# Substitutions in a nanobody against a bacterial hydrolase

Target, a bacterial hydrolase: MIKTLLIDIGGVLLTNGWDRHERAKAIEHFGLEPEEFAMRHEMAFEEHEVGRITLDQYLDRAVFYKPRTFTCPEFKEFMFAQSAELPDMIAFIKELKAKHGLVVAAVSNEGRELQQFRIKKFKMEEYIDSFLISSFLFWRKPGETIFQIALDVTQSNPAETVFIDNLKLSVEVATTLGIHGVHHVDVASTRAKLAELGLSL

Starting nanobody, numbered sequentially along the chain: EVQLVESGGGVVQPGGSLRLSCAASGSIFIINLSAWYRQAPGKQRELVALITNKGRINSADSVKGRFTISRVNAKDTVYLQMNSLRPEDTALYYCYMIVKIGRPFKEYWGQGTLVTVSS

Structure prediction before any mutation:
């Protein structure tokens, strides 16, 4: 019987925080150098995502490596404005949690500042019991460690745990630990897969 | 109504040692995760070390081999043994816990204890 739901945030409950789509919008809006920005992002973003460098340090390396006509606060405002709820999935998870009495924990890769902003803005504490965030813990998906911490914190047996994520590799890693992996594509398909695990509405 | 109280901070010379402790009090059922964070002036708060209710430990690379987090079984106290201290370890050190007091799980922060490493 499933007792615990581990769930990604970006691409599942909210839009992605700072993935290629969001970065493409910033490139166009600010006139960034696409190839150089992409390379600098790849060199720096993982350190930021696991909390080893601040957002300002990341942006200094990826964006403000040369003088700009816009400021760091202006860039952050645009960056943070990309976040939006995915309300159909949020409504589904809230109903599922209530019906089955689930413990719900987020397991998410994201920089500290953006994720703190998103949790507060979208009031995610209303339906998520615990936040296991890569930048808070120094570990990220698809590494096994963040999943093991999530099981410890929620006091969960892997066989009674489901993990929902839109990234296949993270789902595969969770599955190797005995967690029921669900690769999220859309609400309808995720609903069907969860029903097969006994989590019907 | 959980309160976290840190102690053991102070001024120490480089190469010295300190032992921080954090006592939790109040209506606590289970402590699922305990951690030490630190914040140097003008810097972001960063994780130093954590220990889970299953004894899983992790530490920041900058303190591995020098700092050890521990807890006493069946106690509401977590410790940070800090050896070979360096000036860059100067910071306000915060205790952090994820506890179960029913549903949902709750996060608590201590007030912090100052560690100053100066020659």
């Amino acid at each position: 019987m499933i007792k615990t739901l581990l769930i990604d945030i970006g691409g599942v409950l909210l839009t992605n925080g700072w993935d290629r789509h969001e970065r493409a919008k910033a490139i166009e809006h600010f006139g960034l150098e696409p190839e150089e920005f992409a390379m600098r992002h790849e060199m720096a973003f993982e350190e930021h995502e696991v909390g080893r460098i601040t957002l300002d340090q990341y942006l200094d390396r990826a964006v403000f490596y040369k003088p700009r006509t816009f400021t760091c606060p202006e860039f952050k405002e645009f960056m943070f404005a990309q976040s939006a709820e995915l309300p159909d999935m949020i409504a589904f998870i809230k109903e599922l949690k209530a019906k089955h009495g689930l413990v719900v924990a987020a397991v998410s890769n994201e920089g500290r500042e953006l994720q703190q902003f998103r949790i507060k803005k979208f009031k995610m504490e209303e339906y998520i019991d615990s936040f296991l965030i890569s930048s808070f813990l120094f570990w990220r998906k698809p590494g096994e460690t963040i999943f093991q911490i999530a099981l410890d914190v929620t006091q969960s047996n892997p066989a009674e745990t489901v993990f929902i994520d839109n990234l296949k590799l993270s789902v595969e890693v969770a599955t190797t630990l005995g967690i029921h992996g669900v690769h999220h594509v859309d609400v309808a398909s995720t609903r069907a897969k969860l029903a097969e695990l006994g989590l019907s509405l | 109504e959980v309160q976290l109280v840190e102690s053991g901070g102070g001024v120490v010379q480089p190469g010295g040692s300190l032992r921080l402790s954090c006592a939790a009090s109040g209506s606590i059922f289970i402590i699922n995760l305990s951690a030490w964070y630190r914040q140097a002036p003008g810097k972001q708060r960063e994780l130093v070390a954590l220990i889970t209710n299953k004894g899983r430990i992790n530490s920041a690379d900058s303190v591995k081999g020098r700092f050890t987090i521990s807890r006493v079984n069946a106690k509401d106290t977590v410790y940070l043994q800090m050896n070979s201290l360096r000036p860059e370890d100067t910071a306000l050190y915060y205790c952090y816990m994820i506890v179960k007091i029913g549903r949902p799980f709750k996060e608590y922060w201590g007030q912090g204890t100052l560690v100053t490493v100066s020659s």

All structures and binding changes here are predicted by computation, not measured.

1. Serine in place of Ile30 (CDR1), with arginine in place of Lys54 (CDR2), improves predicted binding. The starting nanobody has no reliable modelled placement. In the mutant, Arg54 forms a salt bridge with target Asp152 and hydrogen bonds to the backbone of target Leu151 and Ser156, while Ser30 only grazes target Gln155. Arginine's several hydrogen-bond donors suit this site, though the substitutions are not tested separately. This mutant becomes the template, the best design so far, on which the next is built.

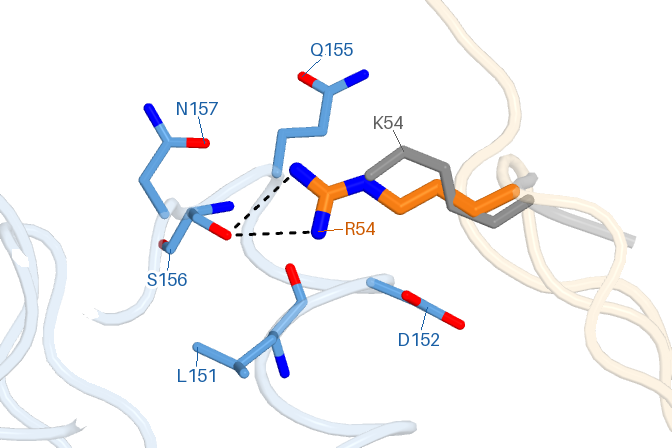
Arginine in place of Lys54 near target Leu151, Asp152 and Ser156, with the old side chain gray, the new one orange and target residues blue. Only one of the repeated predictions is pictured each time, with dashes for its possible hydrogen bonds; the discussion ignores those that don't recur across predictions.

2. Our calculations indicate that asparagine in place of Phe29 (CDR1) is about neutral toward complex formation. Neither side chain makes lasting contact with the target, which probably explains the tolerance. The template keeps Phe29.

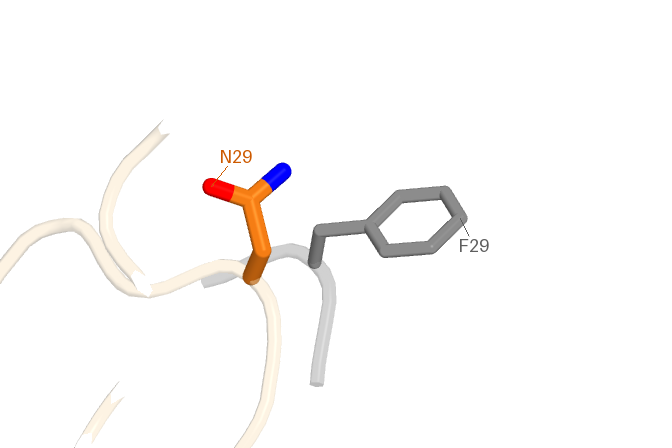
Asparagine in place of Phe29, with no target residue close enough to draw.

3. Carrying tyrosine in place of Ser30, histidine in place of Arg56 and tryptophan in place of Asn58, the nanobody is predicted to bind far worse than the template. It has no dependable placement. In the template's CDR2, Arg56 hydrogen bonds to target Gln148 and pairs with target Asp152, while Asn58 touches target Trp139. The shorter, mostly neutral histidine is unlikely to keep that salt bridge, but either new bulky ring could also interfere.

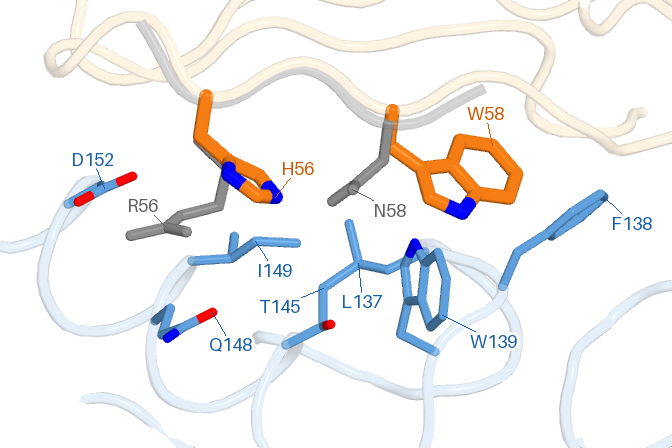
Histidine in place of Arg56 and tryptophan in place of Asn58, overlaid on the template's pose near target Trp139, Gln148 and Asp152.

4. For alanine in place of Phe105 (CDR3), the predicted outcome is a loss of affinity. The template's ring rests against target Val103 and Thr154, and without it the model finds no convincing arrangement. A methyl group presumably covers too little of this surface.

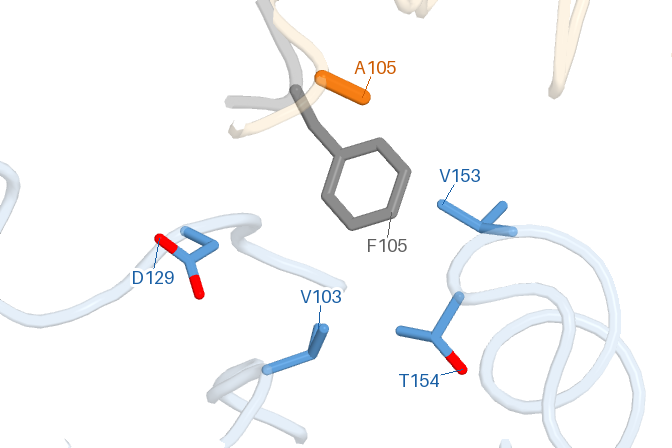
Alanine in place of Phe105, overlaid on the template's pose near target Val103 and Thr154.

5. Proline in place of Leu33, arginine in place of Leu50 and lysine in place of Arg56 together greatly weaken predicted binding. The complex is no longer well defined. The template's Leu33 and Leu50 touch target Val153 and Ile149, respectively. Lysine preserves the charge at 56, but proline constrains the backbone and arginine brings charge to a hydrophobic contact, so several causes are plausible.

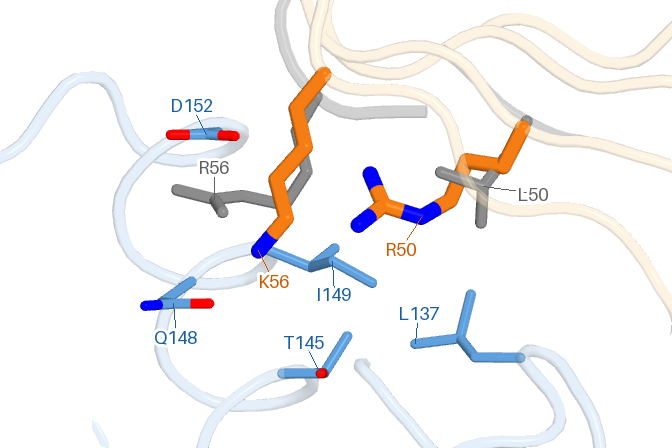
Arginine in place of Leu50 and lysine in place of Arg56, overlaid on the template's pose near target Ile149, Gln148 and Asp152.

6. Calculations indicate that isoleucine in place of Leu33, glycine in place of Thr52 and proline in place of Arg56 strongly disfavor complex formation. No trustworthy placement emerges. In the template, Thr52 hydrogen bonds to target Asp152 and Arg56 pairs with its charge. Neither replacement can supply those side-chain interactions, and the altered shape beside target Val153 may add to the loss.

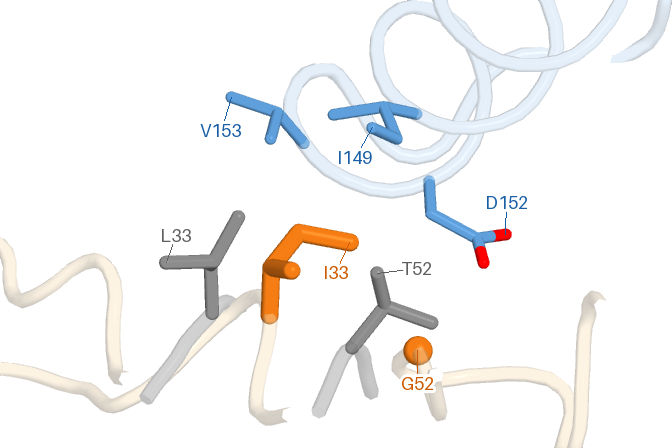
Isoleucine in place of Leu33 and glycine in place of Thr52, near target Ile149, Asp152 and Val153.

7. With serine in place of Arg54, the nanobody is expected to bind worse than the template. Serine hydrogen bonds to target Asp152 but gives up the salt bridge and the bonds to the target backbone. A new hydrogen bond from nanobody Arg103 to the backbone of target Gly101 does not make up the difference. Position 54 appears to need reach and charge as well as polarity.

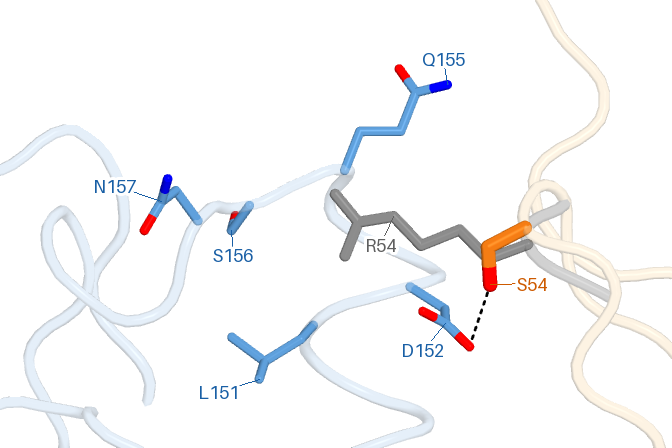
Serine in place of Arg54, near target Leu151, Asp152 and Ser156.

8. For phenylalanine in place of Asn58, the prediction is a large gain of affinity. Asparagine touches only target Trp139, whereas the ring also reaches target Thr145 and Ile149, probably burying more of this largely nonpolar patch. Elsewhere, nanobody Leu47 meets target Trp139, and nanobody Arg103 settles against target Asp129, albeit near the like charge of target Lys97. This mutant becomes the template.

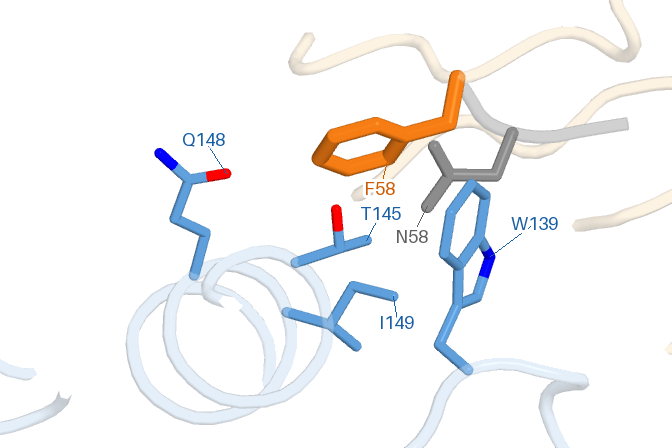
Phenylalanine in place of Asn58, near target Trp139, Thr145 and Ile149.

9. Glycine in place of Asn32, aspartate in place of Asn53 and serine in place of Arg56 sharply weaken predicted binding. The model cannot place this mutant reliably. The template's Asn32 and Asn53 hydrogen bond to the backbone of target Val153 and Asp152, respectively. Removing Arg56 while adding a negative charge near target Asp152 may turn attraction into repulsion.

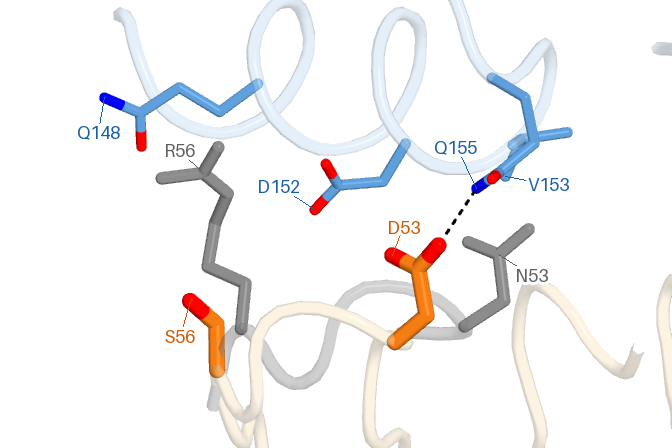
Serine in place of Arg56 and aspartate in place of Asn53, near target Gln148, Asp152 and Val153.

10. By our calculations, leucine in place of Asn32, asparagine in place of Phe58 and arginine in place of Pro104 are together about neutral toward complex formation. Leu32 trades a hydrogen bond to target Val153 for added contact with target Gln155. Asn58 loses target Thr145 and Ile149, and Arg104 lacks proline's contacts with target Glu125 and Asp129. New hydrogen bonds, from nanobody Gln44 to the backbone of target Thr54 and from nanobody Arg56 to target Gln148, may compensate, but the contacts do not fully explain the tie. The template stays.

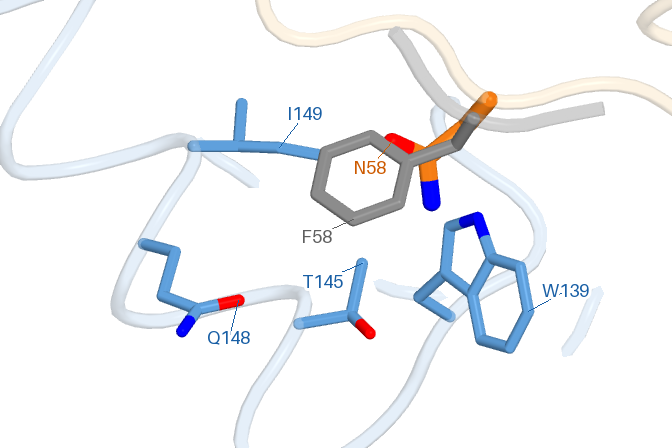
Asparagine in place of Phe58, near target Trp139, Thr145 and Ile149.

11. Carrying aspartate in place of Arg56 and lysine in place of Phe105, the nanobody is predicted to bind far worse than the template. Its position on the target becomes uncertain. Aspartate would face the like charge of target Asp152, and lysine puts a charge where the ring lies against target Ser130 and Val153. Either could be costly.

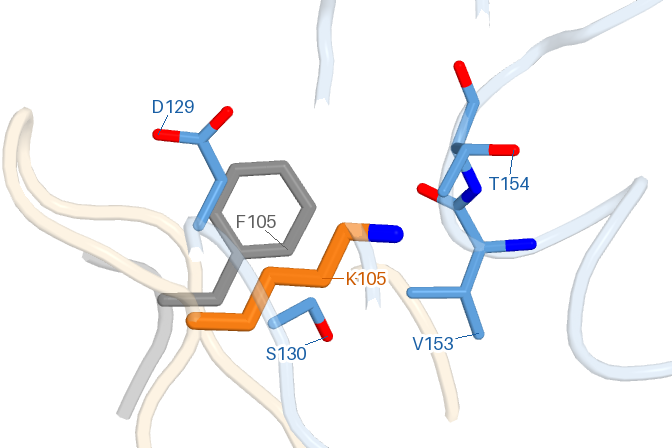
Lysine in place of Phe105, overlaid on the template's pose near target Asp129, Ser130 and Val153.

12. For isoleucine in place of Leu50, tyrosine in place of Arg56 and glutamine in place of Phe105, the predicted outcome is a large loss of affinity. No clear binding arrangement remains. The mutant removes a salt-bridge partner of target Asp152, reshapes the contact with target Ile149 and offers target Val153 an amide instead of a ring. These effects cannot be separated.

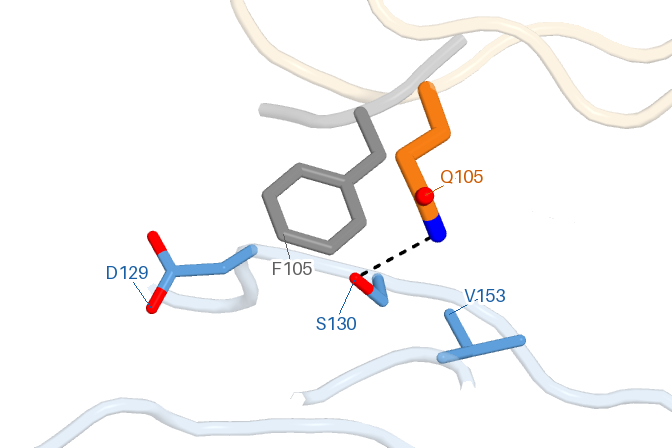
Glutamine in place of Phe105, near target Asp129, Ser130 and Val153.

13. Tyrosine in place of Arg54, asparagine in place of Arg56 and valine in place of Ile98 greatly weaken predicted binding. The modelled complex is unreliable. Ile98, in CDR3, only brushes the target in the template, so losing both positive partners of target Asp152 seems the likelier cause.

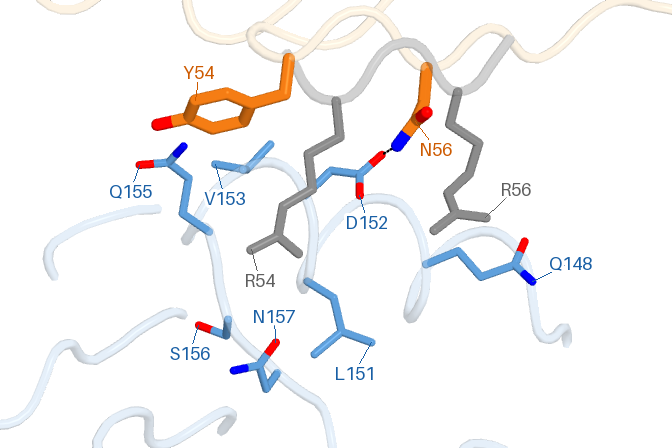
Tyrosine in place of Arg54 and asparagine in place of Arg56, near target Gln148, Asp152 and Gln155.

14. Calculations indicate that isoleucine in place of Leu33, this time alone, strongly disfavors complex formation. Both isomers touch target Val153. However, nanobody Leu50 loses target Ile149, and nanobody Arg103 and Pro104 no longer rest against target Asp129. Isoleucine branches closer to the backbone and may shift how the nanobody sits, so even a conservative substitution can have distant effects.

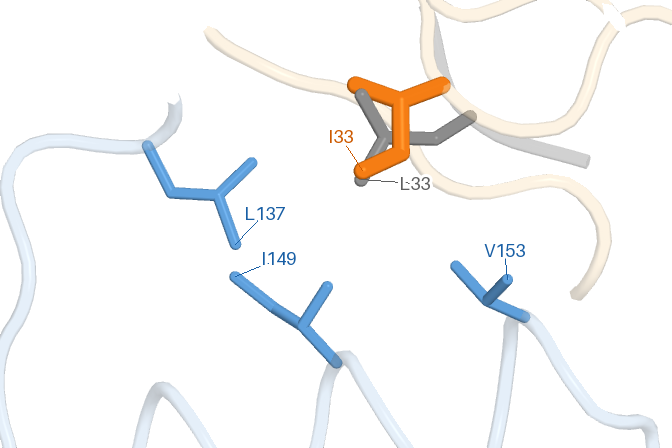
Isoleucine in place of Leu33, near target Leu137, Ile149 and Val153.

15. With leucine in place of Arg54 and threonine in place of Tyr96, the nanobody is expected to bind far worse than the template. It finds no credible placement. Leucine can neither pair with target Asp152 nor hydrogen bond through its side chain to the neighboring backbone. Tyr96 only skims target Phe136 and Leu137, though it might also support CDR3.

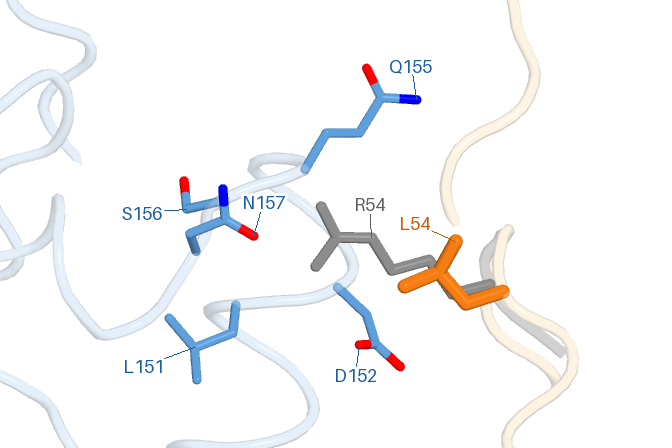
Leucine in place of Arg54, near target Leu151, Asp152, Gln155 and Ser156.

16. For threonine in place of Asn53, aspartate in place of Gly55 and lysine in place of Pro104, the prediction is a gain of affinity. Thr53 exchanges a hydrogen bond to the backbone of target Asp152 for contact with target Gln155, and position 55 still makes no lasting contact. Lys104 hydrogen bonds to the backbone of target Glu125 and takes over the salt bridge to target Asp129 from nanobody Arg103, along with its proximity to target Lys97. Lysine plausibly suits this acidic patch, but the gain belongs to the set. This mutant becomes the template.

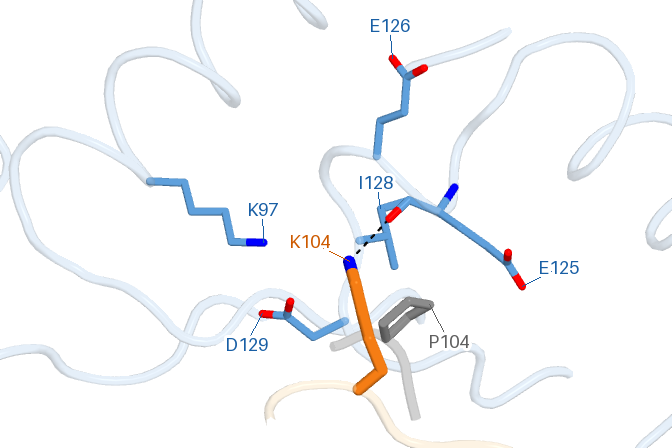
Lysine in place of Pro104, near target Lys97, Glu125 and Asp129.

17. Serine in place of Arg54, tyrosine in place of Phe105 and aspartate in place of Glu107 sharply weaken predicted binding. Tyr105 keeps the ring's contacts and the backbone hydrogen bond with target Asp129. Ser54 again gives up the salt bridge to target Asp152, and the shorter Asp107 loses both the salt bridge to target Arg112 and contact with target Phe136. The lost charge pairs are the likelier explanation.

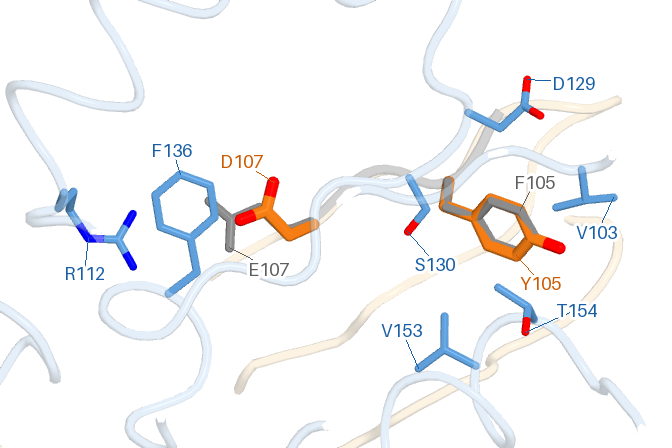
Tyrosine in place of Phe105 and aspartate in place of Glu107, near target Arg112, Asp129, Phe136 and Val153.

18. Our calculations indicate that phenylalanine in place of Lys104 disfavors complex formation. The ring only grazes target Glu125 and Asp129, losing lysine's hydrogen bond and salt bridge. Those interactions apparently outweigh any repulsion from target Lys97, and the template stays.

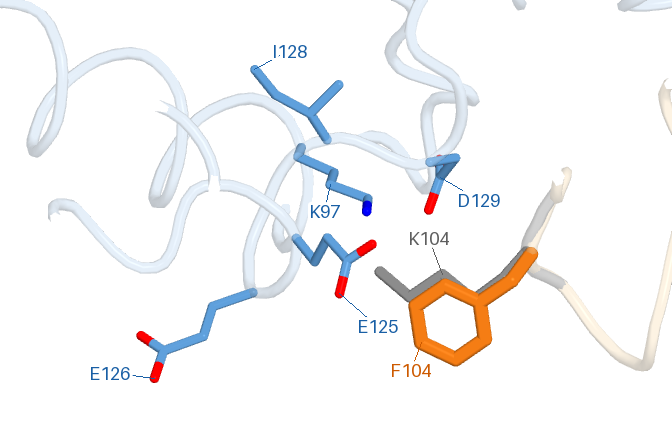
Phenylalanine in place of Lys104, near target Lys97, Glu125 and Asp129.

The best design is mutant 16, which carries Ser30, Thr53, Arg54, Asp55, Phe58 and Lys104. It has a well-defined modelled interface and is predicted to bind far better than the starting nanobody.

Final sequence: EVQLVESGGGVVQPGGSLRLSCAASGSIFSINLSAWYRQAPGKQRELVALITTRDRIFSADSVKGRFTISRVNAKDTVYLQMNSLRPEDTALYYCYMIVKIGRKFKEYWGQGTLVTVSS

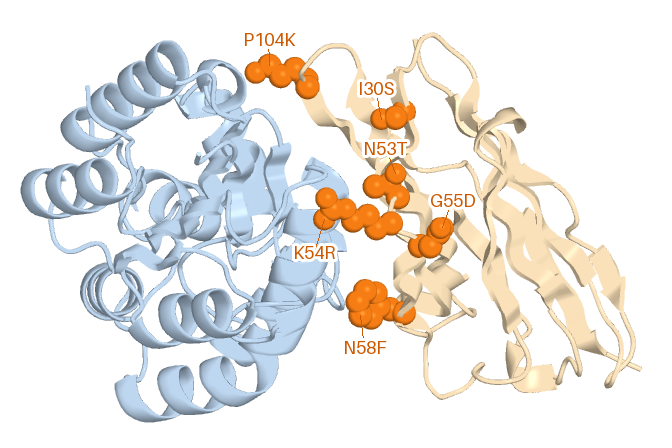
The final complex, with the target pale blue, the nanobody pale orange and side chains that differ from the start as orange spheres.

The predictions favor a binder that surrounds target Asp152 with positive charges and hydrogen-bond donors, here Thr52, Arg54 and Arg56. The case for Arg54 is the most direct. Every mutant lacking Arg56 fares far worse, but each also carries other substitutions.

For nonpolar contact, the predictions favor phenylalanine at 58 against target Trp139, Thr145 and Ile149, although one combination matches it with asparagine there. They also favor leucine at 33 against target Val153 and an aromatic ring at 105 by target Val153 and Thr154. In CDR3, Lys104 and Glu107 complement target Asp129 and Arg112, while framework Tyr37 and Leu47 cover target Phe138 and Trp139.

The predictions argue against isoleucine at 33, a short or uncharged side chain at 54, phenylalanine at 104 and alanine at 105. Less directly, they discourage placing acidic side chains against target Asp152 or shortening Glu107.